Scientist: The binder covers a mostly helical surface of a Corynebacterium transcription factor, where aromatic and aliphatic side chains lie between charged patches.

The target is: MNDDNLQWLNDEETETWLNVWSFYVWLPTRLDAQLKRDHGISHYDYFAMARISMAEDGRLRMSELAAQSDMTLSHLSRVVTRLENQNWVRRVPDPADGRSTFAELTESGWDLIRAAAPGHVREVRRLFFDHLTPEESHQVGEAMKKIVVGLRPQKEQEGEKRGGGHGPERTSDP

The starting design, an 80-residue minibinder, is: MSLEKLEERIRKLAESVEDDSDRILVKGALSFLEPYRMLKLQNEIKNTESTARRLREIESRAREYLDYMAEEIGVEELIE

Computed backbone of the complex, before any changes:
């Protein structure tokens, strides 16, 4: 193993890398700005409600919702509290485990997510897909699929499949 | 000022922001520092004209984002 034989990024690879980082930084910023402008909510608010809306029983455990996002449980708890204060989400005790809590949408929460989703999809199209031909969009999708597969943590190949993230670093922060 | 000095100020700002939209902006600003640091180290090791030009390019991209963040949060004095 010899660092002197390192193949540094060439000019084209460096430009691609800078574009990937610019995309990674700007996209959440612009999506959040649209939601704040149009509905007074953050992208975290929208993500949480959208994920709950897609759950089979219309509710998700707080731990499951955190695992489906890039939020710590502490951050998600603040988001859910904010959504409760707006009467869009409620916490419901898990009858099978009194220490666990579900998050579910209220009627007002359903109304909000249904009102917000079309405009948010239009923004995704404006920010990303409108810049690409169908062929470019397909090629990006195929390339990212290969990359993302390699990025995902591997827990066990033969164990139960899960919808949540296993192996995210577990922060020691509350 | 340099991006390194700006980083210190941005991390201090991150400690005080409570609005999630402001947190997204601050996270974005800190995230731009990763490719900057990678290219800066490469430029110090390789020391080529091409590497120096790319370093200036990432600085420019990062400063554009910082200007956006500062205006949106209302902290223009933080970055000058």
């Amino acid at each position: 193993m010899n660092d002197d034989n390192l193949q540094w990024l060439n000019d084209e690879e460096t430009e691609t890398w800078l574009n990937v980082w610019s995309f990674y930084v700007w996209l959440p910023t612009r999506l959040d700005a649209q939601l704040k402008r149009d509905h007074g909510i953050s992208h975290y608010d929208y993500f949480a409600m959208a994920r709950i809306s897609m759950a089979e029983d219309g509710r998700l455990r707080m731990s499951e919702l955190a695992a489906q996002s890039d939020m710590t449980l502490s951050h998600l708890s603040r988001v859910v509290t904010r959504l409760e204060n707006q009467n869009w989400v409620r916490r419901v005790p898990d009858p099978a485990d009194g220490r666990s809590t579900f998050a579910e949408l209220t009627e007002s929460g359903w109304d909000l997510i249904r009102a917000a989703a079309p405009g948010h999809v239009r923004e995704v199209r404006r920010l990303f897909f409108d810049h690409l031909t169908p062929e470019e969009s397909h090629q990006v999708g195929e390339a990212m699929k290969k990359i993302v597969v390699g990025l995902r943590p591997q827990k066990e190949q033969e164990g139960e499949k899960r919808g949540g993230g296993h192996g995210p670093e577990r922060t020691s922060d509350p | 000022m340099s991006l390194e000095k700006l980083e210190e100020r941005i991390r201090k700002l991150a400690e005080s922001v409570e609005d999630d939209s402001d947190r997204i902006l601050v996270k974005g600003a800190l995230s731009f520092l990763e490719p900057y640091r990678m290219l800066k180290l490469q430029n110090e090791i390789k020391n080529t004209e091409s590497t120096a030009r790319r370093l200036r390019e990432i600085e420019s991209r990062a400063r554009e984002y910082l200007d956006y963040m500062a205006e949106e949060i209302g902290v223009e004095e933080l970055i000058e």

Colleague: The binder meets that surface mainly with its second and third helices. Every structure and outcome we discuss is computed, so any effect on binding is a prediction and has not been measured.

Scientist: What does Ser50→His do, in the binder's third helix?

Colleague: It ranks higher. Serine hydrogen-bonds to target Asp11, whereas the larger histidine packs against it. Binder Gln42 also gains a hydrogen bond to the backbone of target Leu9, though contacts with target Leu18 and Glu15 are lost elsewhere, so the cause is uncertain. This mutant becomes the parent sequence, on which further substitutions are made.

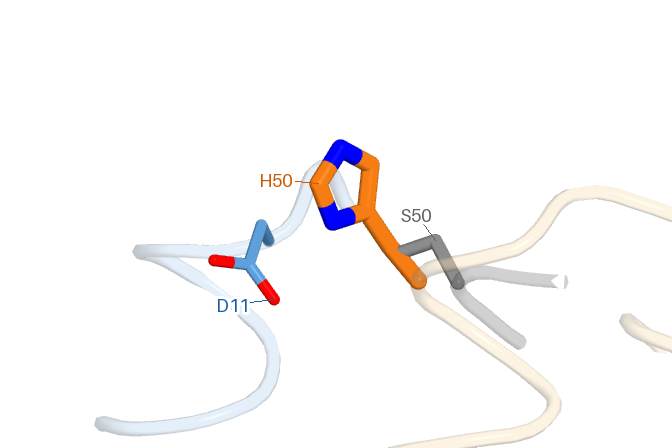
Ser50→His beside target Asp11, with the old side chain gray, the new one orange and target residues blue. Dashes in these pictures mark polar contacts in a single prediction; some don't hold up in repeat predictions, and the text doesn't count them.

Scientist: And Glu34→Ala in helix two, with Ile58→Gln and Tyr65→His in helix three?

Colleague: That mutant ranks far lower and is set aside. Ala34 still touches target Trp21, but Gln58 only grazes target Leu18, where isoleucine packed. His65 keeps target Val25 and Trp26 but loses tyrosine's packing and hydrogen bond with Thr29. Poorer coverage of this hydrophobic stretch may be responsible.

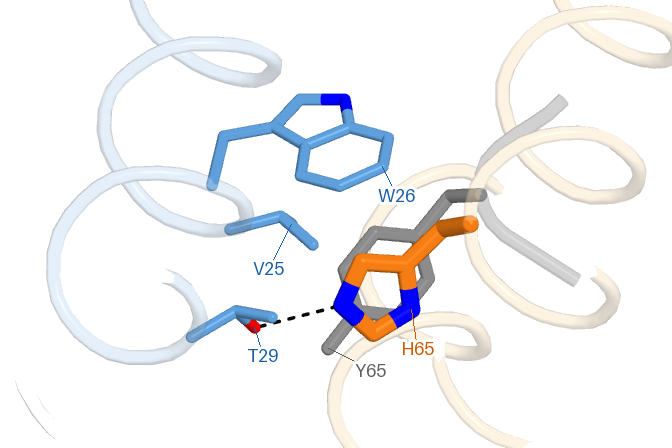
Tyr65→His with target Val25, Trp26 and Thr29.

Scientist: What about Glu71→Arg, further along helix three?

Colleague: The ranking is about the same, so the parent sequence stays. Neither side chain makes a lasting target contact, which probably explains why reversing the charge matters little.

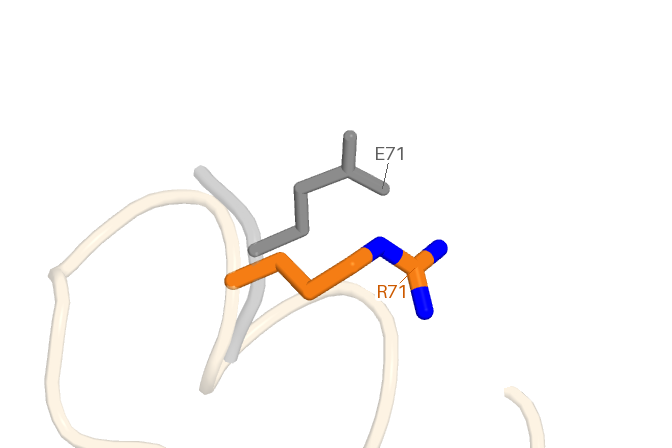
Glu71→Arg, with no target residue close enough to draw.

Scientist: How do Met38→Glu and Leu39→Met in helix two fare with Arg54→His in helix three?

Colleague: Together they rank better, and all three enter the parent sequence. Glu38 gives up methionine's packing on target Leu9 and Trp17, and Met39 only brushes target Thr14. Arg54 formed salt bridges with target Asp11 and Glu15; His54 hydrogen-bonds to Asp11 and still packs on Thr14 and Glu15, but leaves Leu18. These mostly reduced contacts don't explain the gain, and no single substitution can be credited.

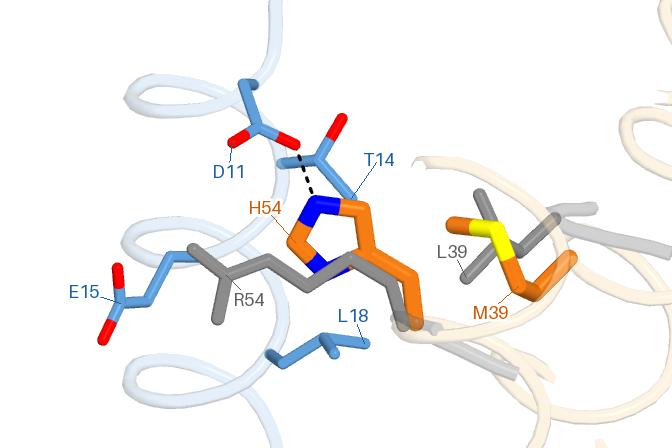
Arg54→His and Leu39→Met with target Asp11, Thr14, Glu15 and Leu18.

Scientist: What happens with Lys5→Glu, in the first helix?

Colleague: It ranks about level with the parent sequence and isn't kept. The position has no steady contact with the target, whichever charge it carries.

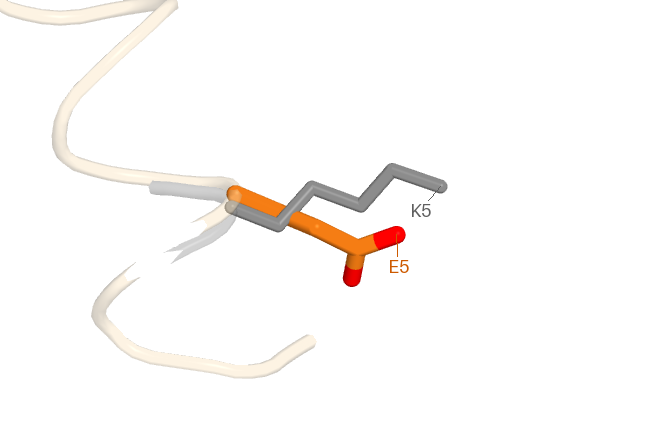
Lys5→Glu, with no target residue near enough to show.

Scientist: Suppose we combine Pro35→Gly in helix two with His50→Ser and His54→Tyr.

Colleague: The ranking hardly moves, and the parent sequence stands. Glycine gives up most of proline's packing on target Trp21. Ser50 hydrogen-bonds to target Asp11 again, while the larger Tyr54 bonds to that residue's backbone and extends its packing to Leu18. Gains and losses may cancel.

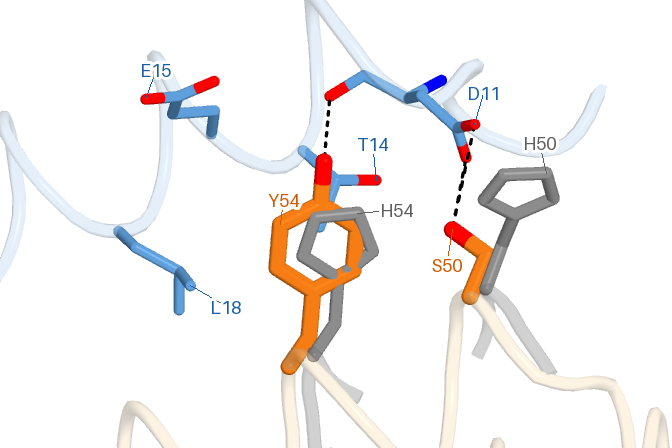
His54→Tyr and His50→Ser with target Asp11, Thr14, Glu15 and Leu18.

Scientist: And Arg23→Ser, Ser31→Tyr and Phe32→Arg, all in helix two?

Colleague: They rank much worse and are dropped. Ser23 removes a positive charge near target Arg78, and Tyr31 adds packing on target Trp21 and Tyr24. However, Phe32 lay against target Ser22, Val25 and Trp26, and arginine loses Trp26 while hydrogen-bonding to Ser22. A charged group plausibly suits that largely nonpolar patch poorly, though the substitutions aren't separated.

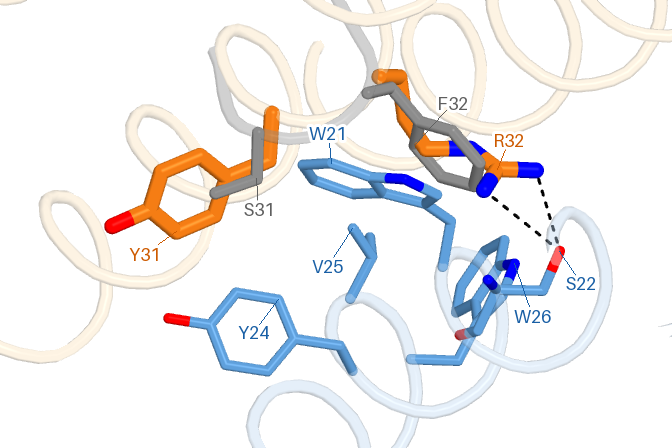
Phe32→Arg and Ser31→Tyr with target Trp21, Ser22, Tyr24, Val25 and Trp26.

Scientist: In the same helix, what of Ile24→Glu, Pro35→Glu and Ile45→Val?

Colleague: This mutant ranks lower, so it isn't adopted. Ile24 packed on target Asp32 and Tyr44; glutamate hydrogen-bonds to Tyr44 instead, and may be unwelcome near the acidic Asp32. Glu35 stays on target Trp21 and bonds to Trp17, while Val45 scarcely reaches target Trp8. The new hydrogen bonds apparently don't repay the lost packing.

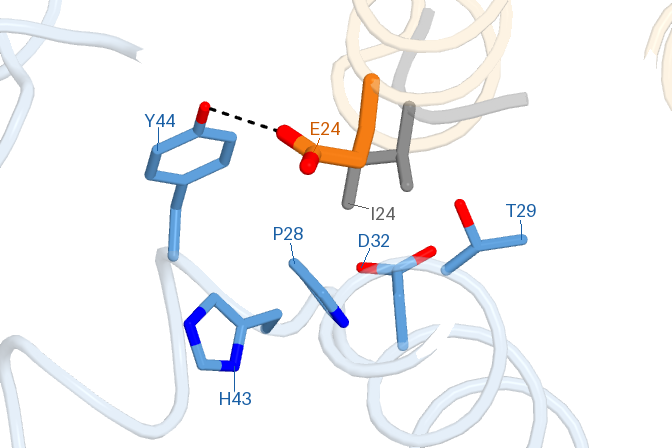
Ile24→Glu with target Pro28, Thr29, Asp32, His43 and Tyr44.

Scientist: What does Ile45→Val do alone?

Colleague: It ranks much like the parent sequence, which we retain. Here valine packs on target Trp8 as isoleucine does. That suggests the previous decline involves the glutamates.

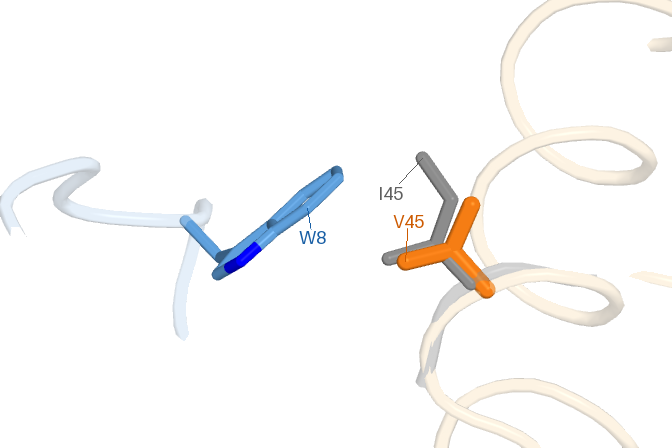
Ile45→Val beside target Trp8.

Scientist: And Arg23→Gln by itself?

Colleague: There is no real change in rank, and it isn't carried forward. Neutral glutamine removes the like-charge pairing with target Arg78 but makes no steady contact. Binder Lys27 also loses its salt bridge to target Asp70. Either the effects offset each other or both are minor.

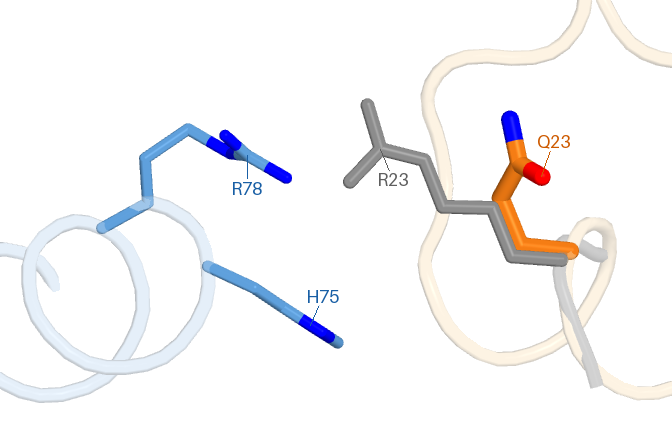
Arg23→Gln with target His75 and Arg78.

Scientist: How about Gly28→Val in helix two, with Arg53→Ser and Glu57→Arg in helix three?

Colleague: The mutant ranks far worse and is discarded. It has no reliably predicted placement, so only the old contacts can guide us. Gly28 sits just against target Val25, Arg53 forms a salt bridge with target Asp11, and Glu57 grazes target Leu18. Valine might crowd the interface, and serine cannot supply the lost charge.

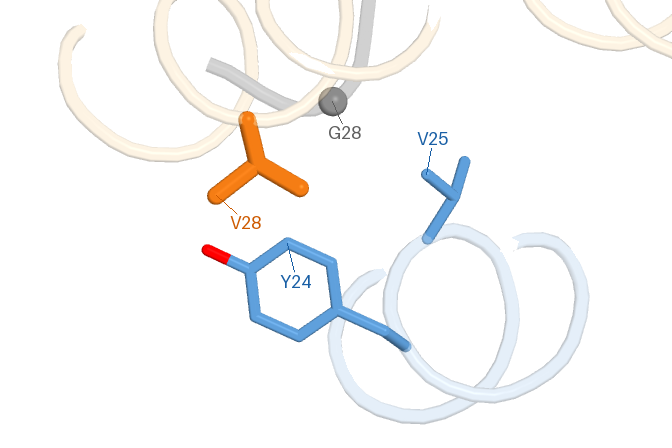
Gly28→Val with target Tyr24 and Val25.

Scientist: Take Asp20→Arg and Arg23→Asp, early in helix two, plus Tyr65→Ser.

Colleague: Those rank far below the parent sequence, which stays. The docking becomes uncertain. Asp20 normally packs on target Tyr44 and His75, hydrogen-bonds to His75 and pairs with Arg82, so arginine there could be repelled. Asp23 would seem compatible with target Arg78, but Ser65 is too small to replace tyrosine's broad packing.

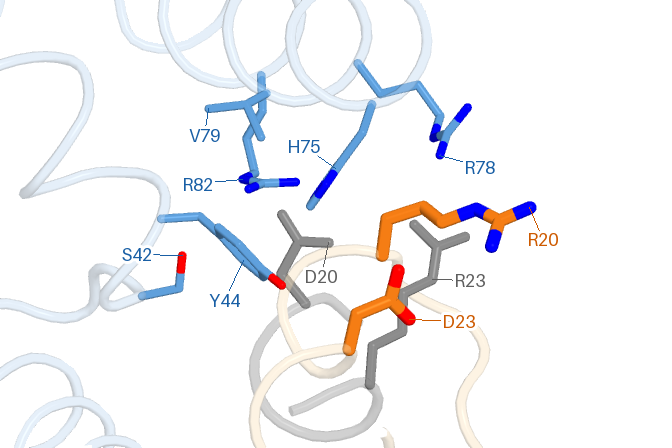
Asp20→Arg and Arg23→Asp with target Ser42, Tyr44, His75, Arg78, Val79 and Arg82.

Scientist: What comes of Ile24→His and Phe32→Tyr, with Arg61→Pro in helix three?

Colleague: A much lower rank, and they aren't kept. No trustworthy arrangement emerges. In the parent sequence, Arg61 packs on target Leu18 and hydrogen-bonds to its backbone, Asn19 and Ser22. Proline cannot make those bonds and tends to disrupt helices. The other substitutions add polarity at packing positions and may contribute.

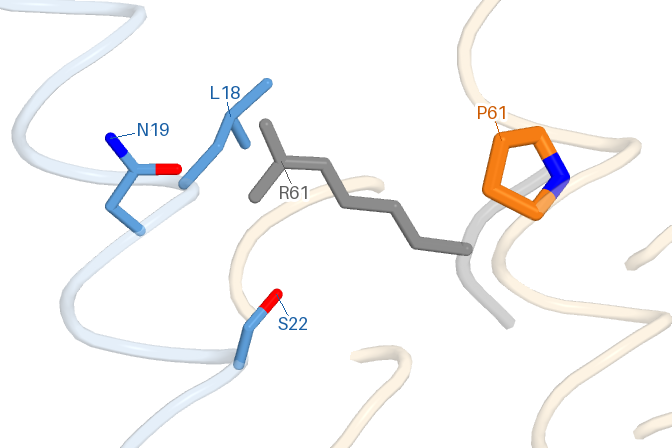
Arg61→Pro, with the mutant laid onto the earlier design's pose, beside target Leu18, Asn19 and Ser22.

Scientist: And Gly28→Pro alone?

Colleague: It ranks far worse, leaving the parent sequence unchanged. Proline packs on target Val25, which glycine only skims. But binder Asp20 loses its Tyr44 packing, His75 hydrogen bond and Arg82 salt bridge, pairing with target Arg78 instead. I infer that added bulk or a distorted helix shifts the fit; crowding would also be consistent with the valine mutant.

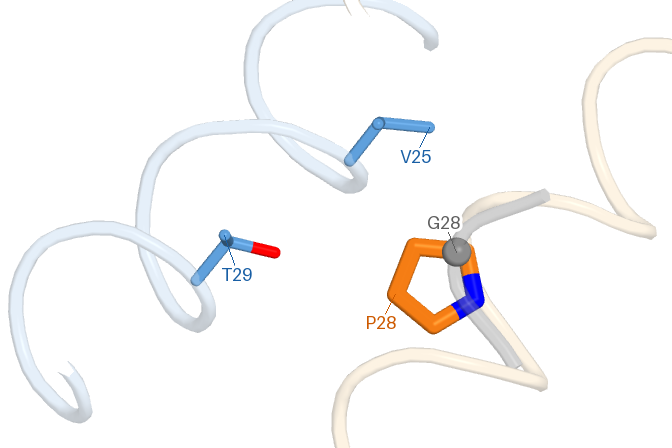
Gly28→Pro with target Val25 and Thr29.

Scientist: What about Pro35→Ile?

Colleague: That ranks worse and is passed over. Both residues pack on target Trp21, but neighboring binder Glu34 loses its contact with that ring. The same loss occurs in the mutant with glycine here, which holds its rank, so the contacts don't settle the cause.

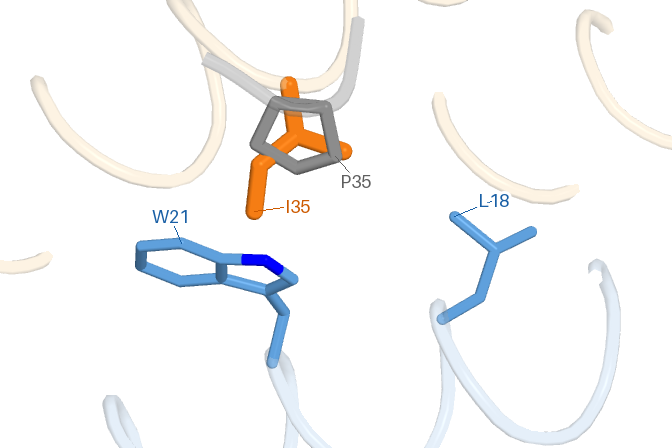
Pro35→Ile with target Leu18 and Trp21.

Scientist: How does Tyr68→Trp do, in helix three?

Colleague: Its rank is much lower, so tyrosine stays. Tryptophan keeps the packing on target Trp26 and Thr29 and adds Arg30, while binder Leu25 also packs on Thr29. The extra contacts don't explain the drop, although the larger ring might fit awkwardly.

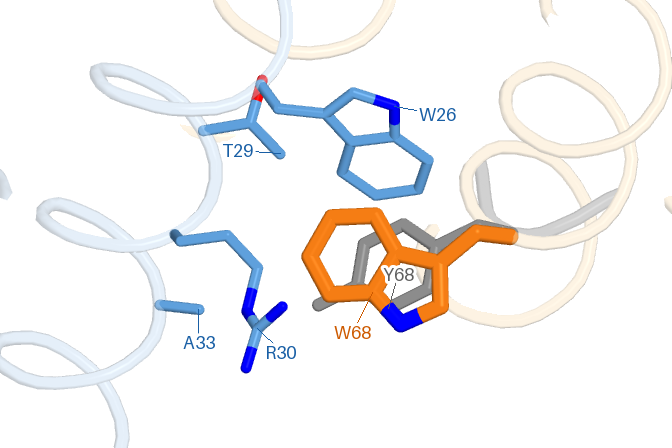
Tyr68→Trp with target Trp26, Thr29, Arg30 and Ala33.

Scientist: And Tyr68→Glu, with Leu25→Thr and Gln42→Arg in helix two?

Colleague: The combination ranks far lower and is left behind. Its position on the target can't be predicted confidently. Glutamate removes the ring lying on target Trp26 and Thr29, a plausible cost. Leu25 had only light contact with Thr29, and Gln42 packed on target Trp8, so those changes could matter too.

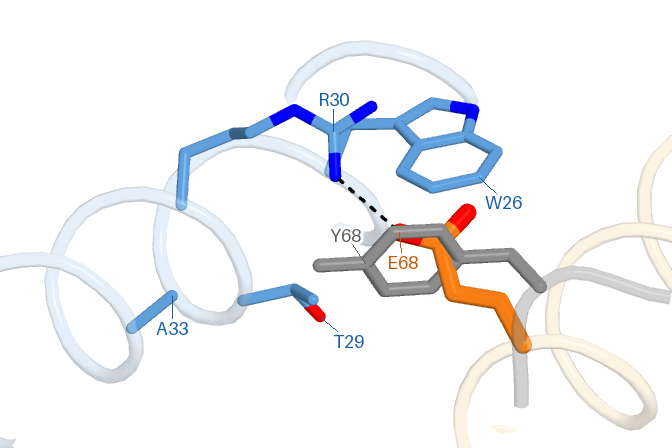
Tyr68→Glu with target Trp26, Thr29, Arg30 and Ala33.

Scientist: What about His54→Ile, Ile58→Ala and Tyr65→Phe, all in helix three?

Colleague: They rank much worse and aren't retained. Ile54 keeps target Thr14 but loses the Asp11 hydrogen bond and Glu15 packing. Ala58 hardly reaches target Leu18. Phe65 preserves tyrosine's packing but lacks the hydroxyl that bonds to target Thr29. Contacts around distant binder Asp20 also rearrange, suggesting a shifted fit.

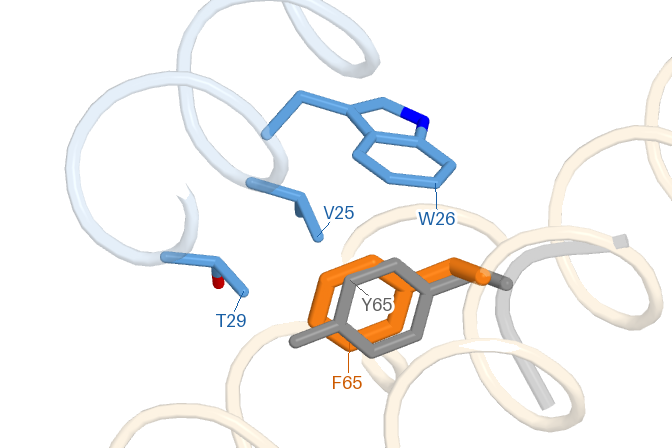
Tyr65→Phe with target Val25, Trp26 and Thr29.

Scientist: Which design is best overall?

Colleague: The one carrying Met38→Glu, Leu39→Met, Ser50→His and Arg54→His. It ranks higher than the start, and its interface is confidently predicted.

Its sequence is: MSLEKLEERIRKLAESVEDDSDRILVKGALSFLEPYREMKLQNEIKNTEHTARHLREIESRAREYLDYMAEEIGVEELIE

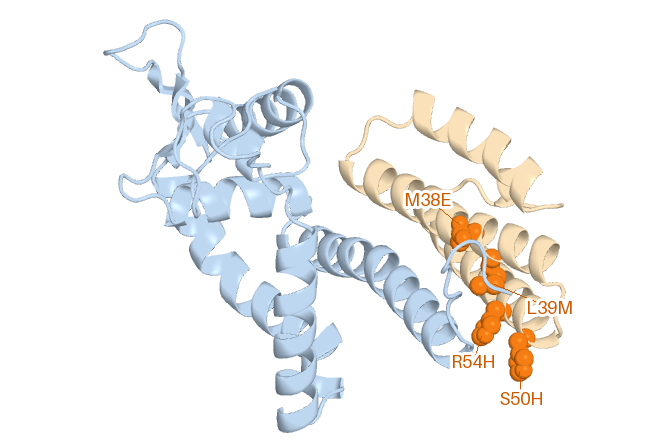
The whole final complex, with the target pale blue, the binder pale orange and side chains that differ from the start as orange spheres.

Scientist: So what does this target want from a binder?

Colleague: The predictions favor nonpolar coverage of target Leu18, Trp21, Val25 and Trp26, supplied by binder Ile58, Pro35, Phe32, Tyr65 and Tyr68. Binder Ile24 covers target Tyr44, and either isoleucine or valine at 45 suits target Trp8.

Around that packing, they favor binder Asp20 facing target His75 and Arg82, Arg61 bonding to target Asn19 and Ser22, and Tyr65's hydroxyl reaching target Thr29. Near acidic target Asp11, they favor Arg53 with histidines at 50 and 54, although serine and tyrosine there do about as well in one combination. Much of this is inferred from grouped substitutions.

The clearest things to avoid are proline in place of Gly28, isoleucine at 35 and tryptophan at 68. More tentatively, the predictions disfavor charges at binder positions 24, 32 and 68, and smaller or more polar replacements at 58 and 65.